# Substitutions in a minibinder against Holliday junction resolvase

The target is Holliday junction resolvase, an enzyme that cuts four-way DNA junctions, and the binder is a 65-residue, three-helix protein. Every structure and binding outcome here is a computed prediction, with no experimental measurement behind it.

Target sequence: MHMTGVYERELRSVLAGERKGVVAITRSCTEVERARAMQVCQRPFLVVRAPGSGSEGTGDILALRGDMCMPIEVKSSKTDKIYLSGRTKDQYDALKTTGERCGLLPLYAFRLKGVRGDSWRVMKVPVEGLTGKLRVLSRSIPNVPLTRNGSPYLNWHDGMPLHRFLALISRSDGARAIEKSTNFGEISRRIQDTGSHSQTSSSSDYSLSVESPDSLDSA

Starting design: MSEKQELLFDILFDEMEPIASKPGLSDEELDEEIDELFENFLELYRKHFGNDVSEFEEYRREFRR

Predicted structure:
Amino acid sequence: MHMTGVYERELRSVLAGERKGVVAITRSCTEVERARAMQVCQRPFLVVRAPGSGSEGTGDILALRGDMCMPIEVKSSKTDKIYLSGRTKDQYDALKTTGERCGLLPLYAFRLKGVRGDSWRVMKVPVEGLTGKLRVLSRSIPNVPLTRNGSPYLNWHDGMPLHRFLALISRSDGARAIEKSTNFGEISRRIQDTGSHSQTSSSSDYSLSVESPDSLDSA
Amino acid sequence: MSEKQELLFDILFDEMEPIASKPGLSDEELDEEIDELFENFLELYRKHFGNDVSEFEEYRREFRR
């Protein structure tokens, strides 16, 4: 529990958008990868630590933002696999039940000891009944795998790197100020016109929805 | 990935949310509608970037169940 508390604090600082925390988990990243992960600093979560036994399906932490809520179970190991049995299987089942009952996307965050700068992987507990943004995001996040007997286990190599997860969740909110209806003629025209800003001679006010206007897109 | 390609994928990502928000849509029905969306965007991708669709198909794989 003491070492789990240290890793929970590390993950919490990252999700809360603390720059030192994001820098620490992006040491092995390219400049582009780090810049994309740093967007979480502009769109942070309120991160609540869950007290109690952990059998209530809240995970170790809850990550809350106005557009999504995700319960997260935090695990760490020296080895790249953690088999869930007994109490840890009960935790998995409680996360699944709560996610389905409440419309939340339960996650595992697995920290592999001995890996510098890119030690975290994110994977989901598959749940039914997700809608909207969470249902879209769920399709991109790998499942917690099952053994041949159908029992869940964590495999670090199957998960999404944390820096990619941070980039993913930042993309899903407020990046587009366009009409939600599909117009392929308009979309085609926007794609054709992208990158030709210097040729828009008499217009000082063109609003291409290529990137966010705020500091979310900093290198 | 080019700036034009990023725009296409950003728009594609945004278009999935209304589909996923439809009430009563089963996972199979969602898969069908998402596949249709990707087929339409694949046609758009070919128009702008040619017939080498390997980057598009890599992106598409991230969103399959």

The binder's first helix runs along target Val136, Ile178, Ile187 and Ile191. Its second helix forms salt bridges with target Arg135 and Arg139 at one end and meets target Phe184 and Ser188 at the other. Its third helix reaches target Arg139 and Arg164.

Each mutant carries one substitution in the binder and is compared with the parent, the best design up to that point. Residues numbered above 65 always belong to the target.

## Glu3Ala

Glu3, early in the first helix, rests against target Thr194. Is predicted binding better after Glu3Ala, or not?

Result: Not better; essentially unchanged. Alanine only grazes Thr194, which suggests that this contact contributes little. The parent stays.

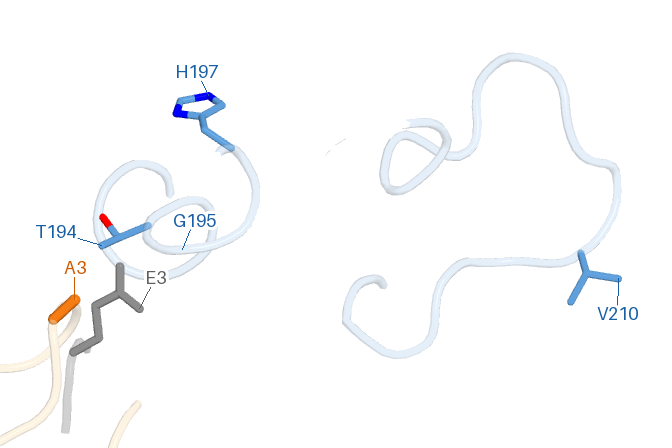
Glu3Ala near target Thr194 and Gly195, with the old side chain gray, the new one orange and target residues blue. The close-ups each come from a single predicted structure, whose polar contacts are dashed; a bond that most other predictions lack is treated as absent in the text.

## Asn40Glu

Asn40, in the second helix, lies against target Phe184. Could you tell me whether Asn40Glu improves the predicted affinity?

Result: No, predicted affinity is steady, and Asn40 stays. Glutamate meets the same ring and finds no salt-bridge partner, so its charge seems to add nothing.

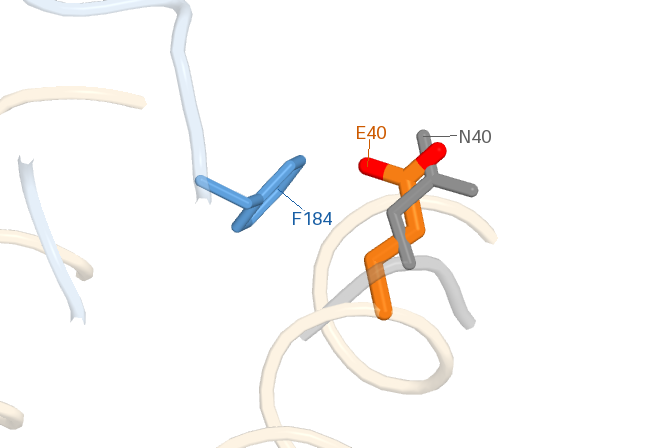
Asn40Glu beside target Phe184.

## Ser26Trp

Ser26, in the loop before the second helix, brushes target Arg135. Where does Ser26Trp land relative to the parent?

Result: Below it in predicted binding, so it is dropped. The mutant cannot be placed confidently on the target, leaving no reliable contacts to interpret. The bulky ring may disturb the loop.

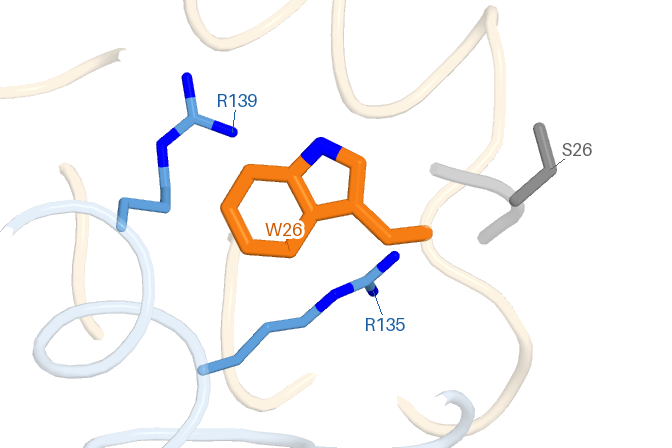
Ser26Trp laid onto the parent's pose, with target Arg135 and Arg139.

## Leu30Glu

Leu30, in the second helix, leans on target Arg135. Does Leu30Glu impair binding?

Result: No; predicted binding is left intact, and the parent stays. Glutamate forms salt bridges with Arg135 and Arg139, but binder Leu25 loses its backbone hydrogen bond to Arg135 and binder Ala20 its packing against Gly132. Gains and losses may cancel.

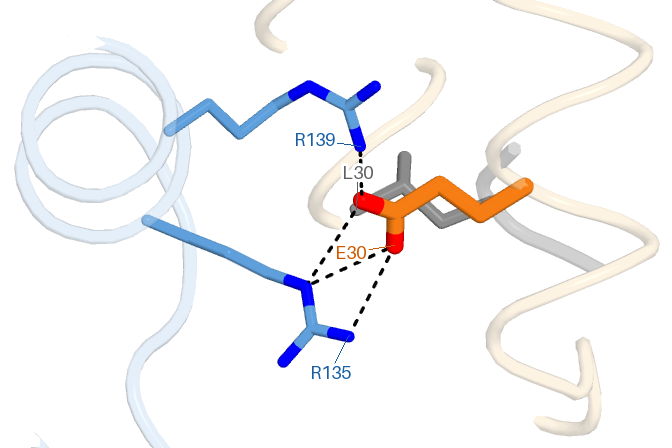
Leu30Glu with target Arg135 and Arg139.

## Pro18Glu

Pro18, in the first helix, makes no lasting contact with the target. How does Pro18Glu compare with the parent?

Result: It is predicted to outperform the parent and takes its place. Glutamate only skims target Lys180, but a negative charge near that lysine may help. Replacing proline also restores a backbone hydrogen-bond donor, which could steady the helix.

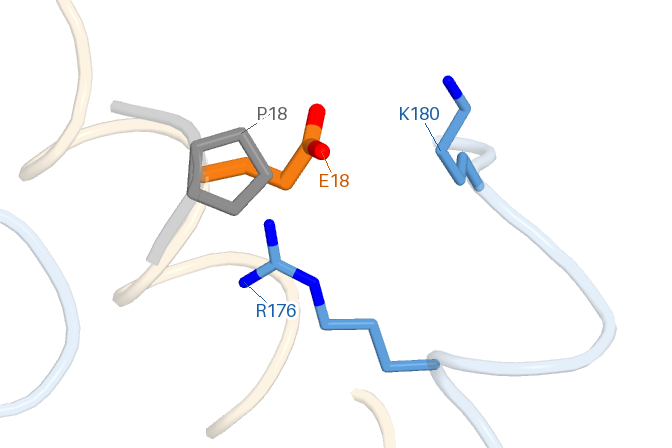
Pro18Glu near target Arg176 and Lys180.

## Glu62Met

Glu62, in the third helix, forms salt bridges with target Arg164 and Arg171 and a backbone hydrogen bond with Ser140. Is the binder worse after Glu62Met?

Result: No, it is predicted to bind far better and becomes the parent. Methionine gives up the salt bridges, keeps the backbone bond and settles against Ala167 and Leu168. Covering this nonpolar patch is probably worth more than charge pairs that must compete with water.

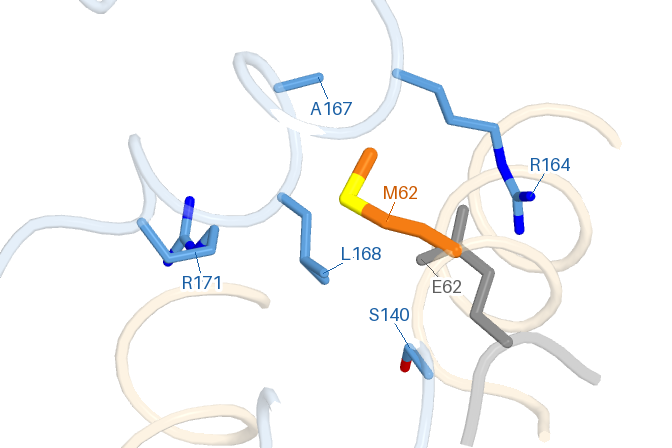
Glu62Met among target Ser140, Arg164, Ala167, Leu168 and Arg171.

## Glu15Asn

Glu15, in the first helix, lightly touches target Ser181 and Thr182. Is predicted binding better after Glu15Asn, or not?

Result: Better, yes, and Asn15 is carried forward. It hydrogen-bonds to the backbone of Ser181; a short amide, able to donate as well as accept, seems to suit this loop. Elsewhere, binder Asp10 gains a salt bridge with Arg176 and binder Lys47 loses a hydrogen bond to Ser188.

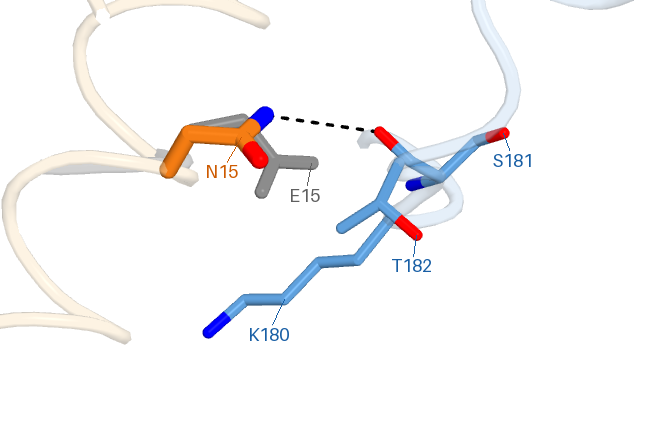
Asn replacing Glu15 beside target Lys180, Ser181 and Thr182.

## Asp27Glu

Asp27, near the start of the second helix, forms a salt bridge with target Arg135. Does Asp27Glu improve the predicted affinity?

Result: No, predicted affinity drops sharply, so Asp27 stays. Glutamate pairs with both Arg135 and Arg139, so the contacts do not explain the loss. The shorter aspartate may fit the start of the helix better.

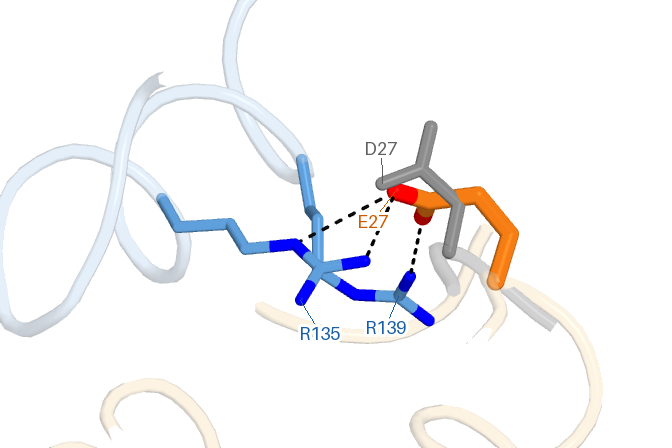
Asp27Glu with target Arg135 and Arg139.

## Ser21His

Ser21, late in the first helix, sits at the edge of target Thr131 and Gly132. Where does Ser21His land relative to the parent?

Result: On par in predicted binding, and it is not adopted. Histidine rests on Gly132, while neighboring binder Ala20 loses a backbone hydrogen bond to Thr131, perhaps an even trade.

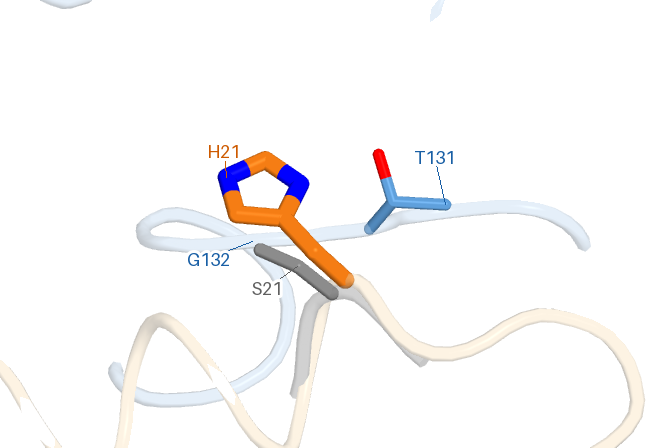
Ser21His beside target Thr131 and Gly132.

## Glu18Phe

Glu18, in the first helix, is in glancing contact with target Lys180. Does Glu18Phe impair binding?

Result: Yes, predicted binding is badly impaired, and Glu18 stays. Phenylalanine merely brushes Glu179. The likely cost is losing the charge near Lys180 while leaving a hydrophobic ring with little to cover.

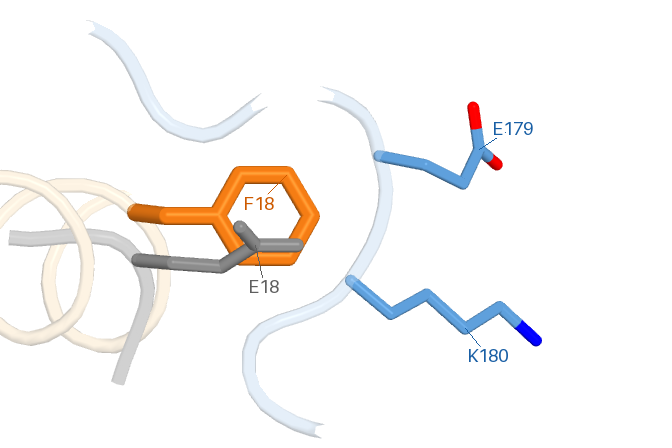
Glu18Phe near target Glu179 and Lys180.

## Asp35Glu

Asp35, in the second helix, just reaches target Arg139. How does Asp35Glu compare with the parent?

Result: It is predicted to match the parent, which stays. Glutamate holds no steady target contact, suggesting that this position is peripheral.

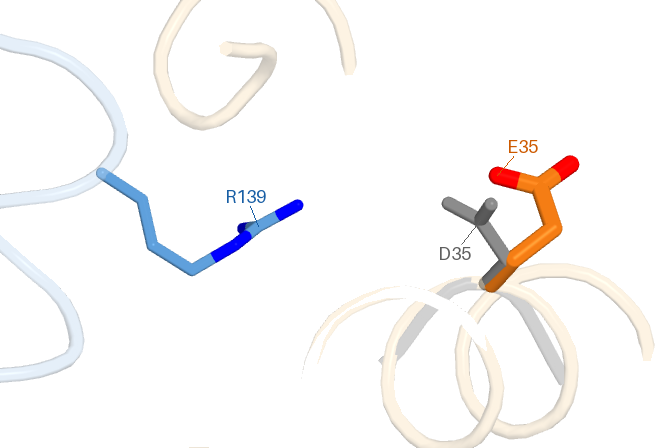
Asp35Glu near target Arg139.

## Asp14Val

Asp14, in the first helix, lies against target Lys180. Is the binder worse after Asp14Val?

Result: No, it is predicted to bind better and becomes the parent. Valine keeps the Lys180 contact and adds Ile178, although binder Asp10 loses its salt bridge with Arg176. A small nonpolar group probably suits the isoleucine and the lysine's hydrocarbon stem better than a carboxylate does.

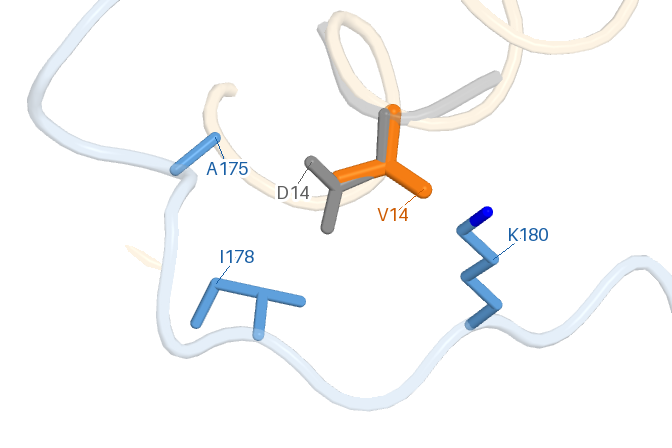
Asp14Val with target Ala175, Ile178 and Lys180.

## Glu17Leu

Glu17, in the first helix, contacts target Gly132 and Lys133. Is predicted binding better after Glu17Leu, or not?

Result: It is much worse, and the substitution is dropped. Leucine touches Lys133 and Val136 but leaves Gly132. The new hydrophobic contact apparently cannot replace an acid beside the lysine.

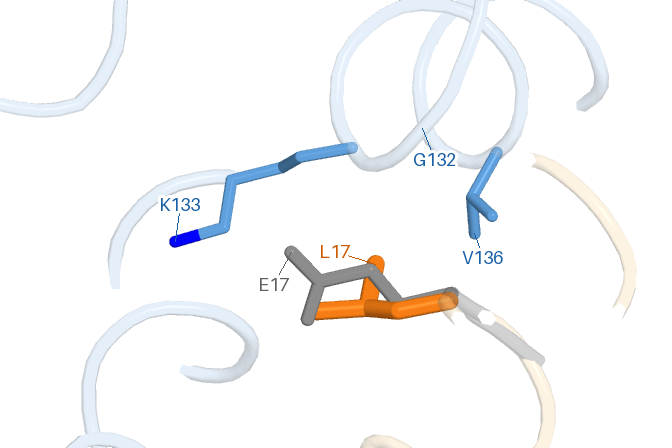
Glu17Leu with target Gly132, Lys133 and Val136.

## Asn40Met

Asn40, in the second helix, still rests on target Phe184. Could you tell me whether Asn40Met improves the predicted affinity?

Result: No, predicted affinity drops, and Asn40 stays. Methionine reaches both Thr182 and Phe184, but nearby packing is reshuffled: binder Phe41 trades Phe184 for Ile187, and binder Leu44 loses Ile191. That disturbance may outweigh the added contact.

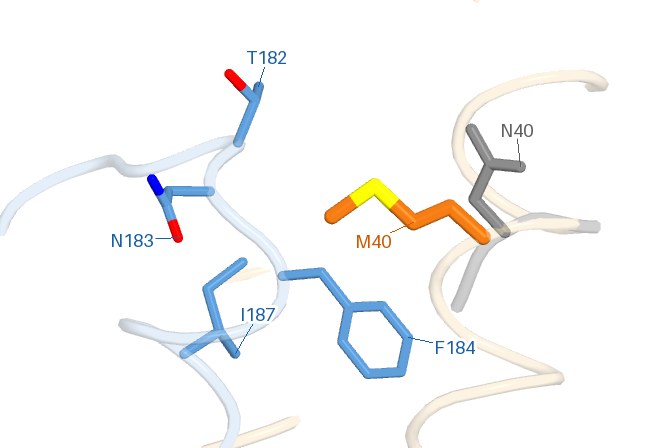
Asn40Met with target Thr182, Asn183, Phe184 and Ile187.

## Glu18Pro

In the current parent, Glu18 rests against target Lys180. Where does Glu18Pro, which restores the starting residue, land?

Result: Far below the parent in predicted binding, so Glu18 stays. Proline has no stable target contact, and binder Met62 and Phe63 lose their hold on Arg171. Both proline and phenylalanine fare worse than glutamate here, consistent with a preference for negative charge near Lys180.

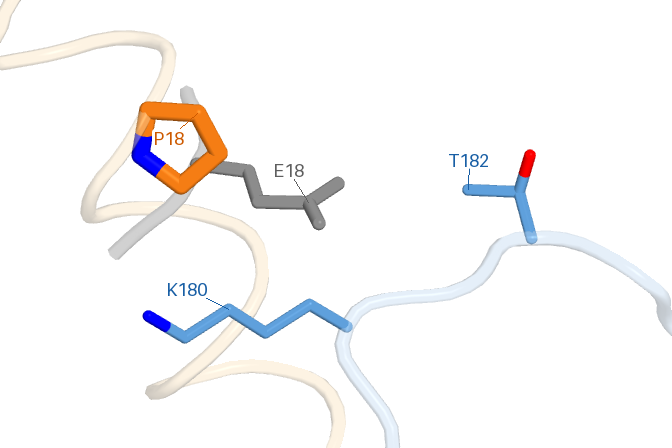
Glu18Pro near target Lys180 and Thr182.

## Asp31Asn

Asp31, in the second helix, forms a salt bridge with target Arg139. Does Asp31Asn impair binding?

Result: Yes, predicted binding is impaired, and Asp31 stays. The salt bridge becomes a hydrogen bond and the binder shifts, separating its Val14 from Ile178 and breaking its Asn15 bond to Ser181. Since the two side chains are similar in shape, the charge probably helps anchor the pose.

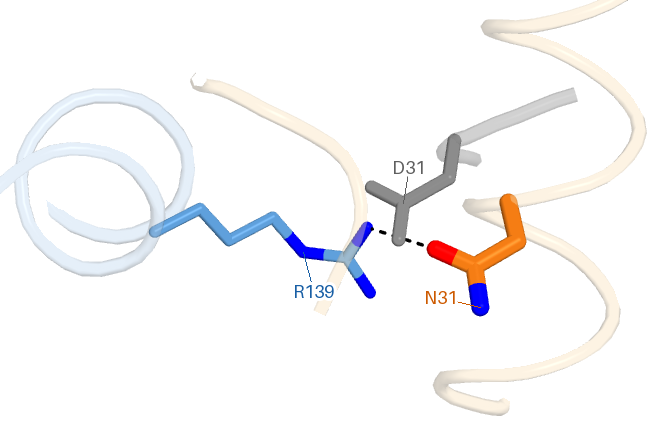
Asp31Asn beside target Arg139.

## Arg64Val

Arg64, in the binder's tail, grazes target Arg139 and Ser140. How does Arg64Val compare with the parent?

Result: It is predicted to underperform and is set aside. Valine makes only faint contact with Arg139, and neighboring binder Phe63 loses its packing against Arg171. The effect may therefore be indirect, through the position of the tail.

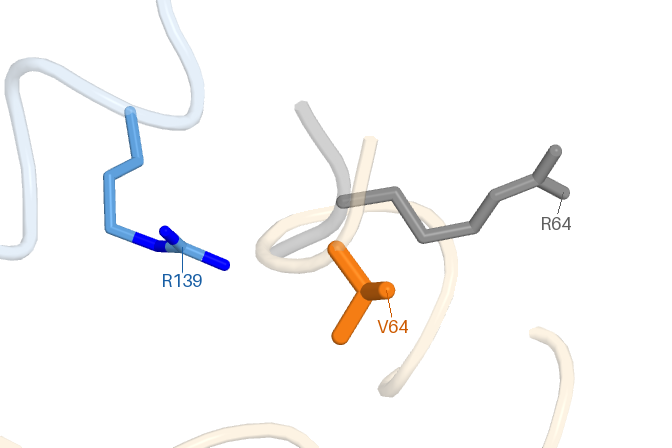
Arg64Val near target Arg139.

## Arg64Met

The parent retains Arg64, lightly touching target Arg139 and Ser140. Is the binder worse after Arg64Met?

Result: Yes, it is predicted to bind worse, and Arg64 stays. Methionine keeps both faint contacts, yet binder Phe63 again loses Arg171. A long side chain is apparently not enough; arginine's polar tip may help set the tail in place.

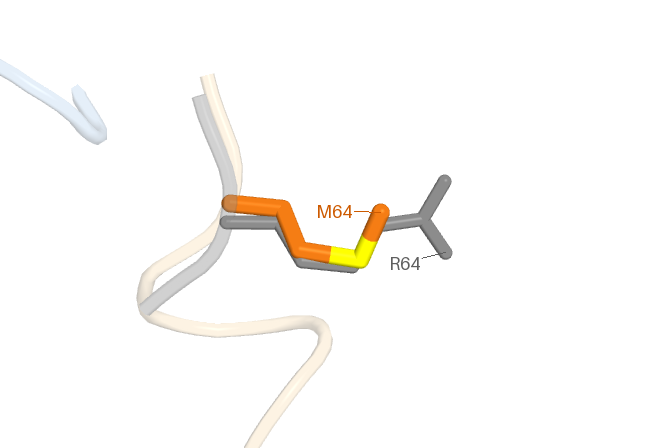
Arg64Met, with no target residue close enough to be drawn.

## The final design

The best design is Asp14Val/Glu15Asn/Pro18Glu/Glu62Met. It is predicted to bind far better than the starting design, and its interface is modelled with confidence.

Final sequence: MSEKQELLFDILFVNMEEIASKPGLSDEELDEEIDELFENFLELYRKHFGNDVSEFEEYRRMFRR

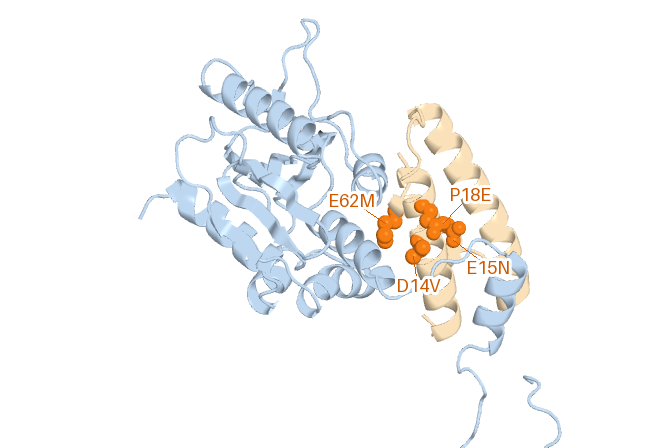
The final complex, with the target pale blue, the binder pale orange and side chains that differ from the start as orange spheres.

## What this target wants from a binder

The predictions favor nonpolar side chains where they can cover nonpolar target surface: methionine at binder position 62 against Ala167 and Leu168, and valine at 14 against Ile178. Binder Leu7, Leu8, Ile11 and Leu44 cover the Ile187 and Ile191 patch, while Phe13, Met16 and Phe63 meet Val136, although none of these was varied.

Around that packing, the predictions favor specific polar residues in the binder: asparagine at 15 for the Ser181 backbone, glutamates at 17 and 18 near Lys133 and Lys180, and aspartates at 27 and 31 for Arg135 and Arg139. Binder positions 3, 21, 30 and 35 tolerate the substitutions tried without benefiting.

The predictions argue against leucine at 17, phenylalanine or proline at 18, tryptophan at 26, methionine at 40 and nonpolar replacements at 64, and against lengthening Asp27 or neutralizing Asp31. Although the site is rich in arginine, extra salt bridges alone bring no predicted gain at positions 27 and 30.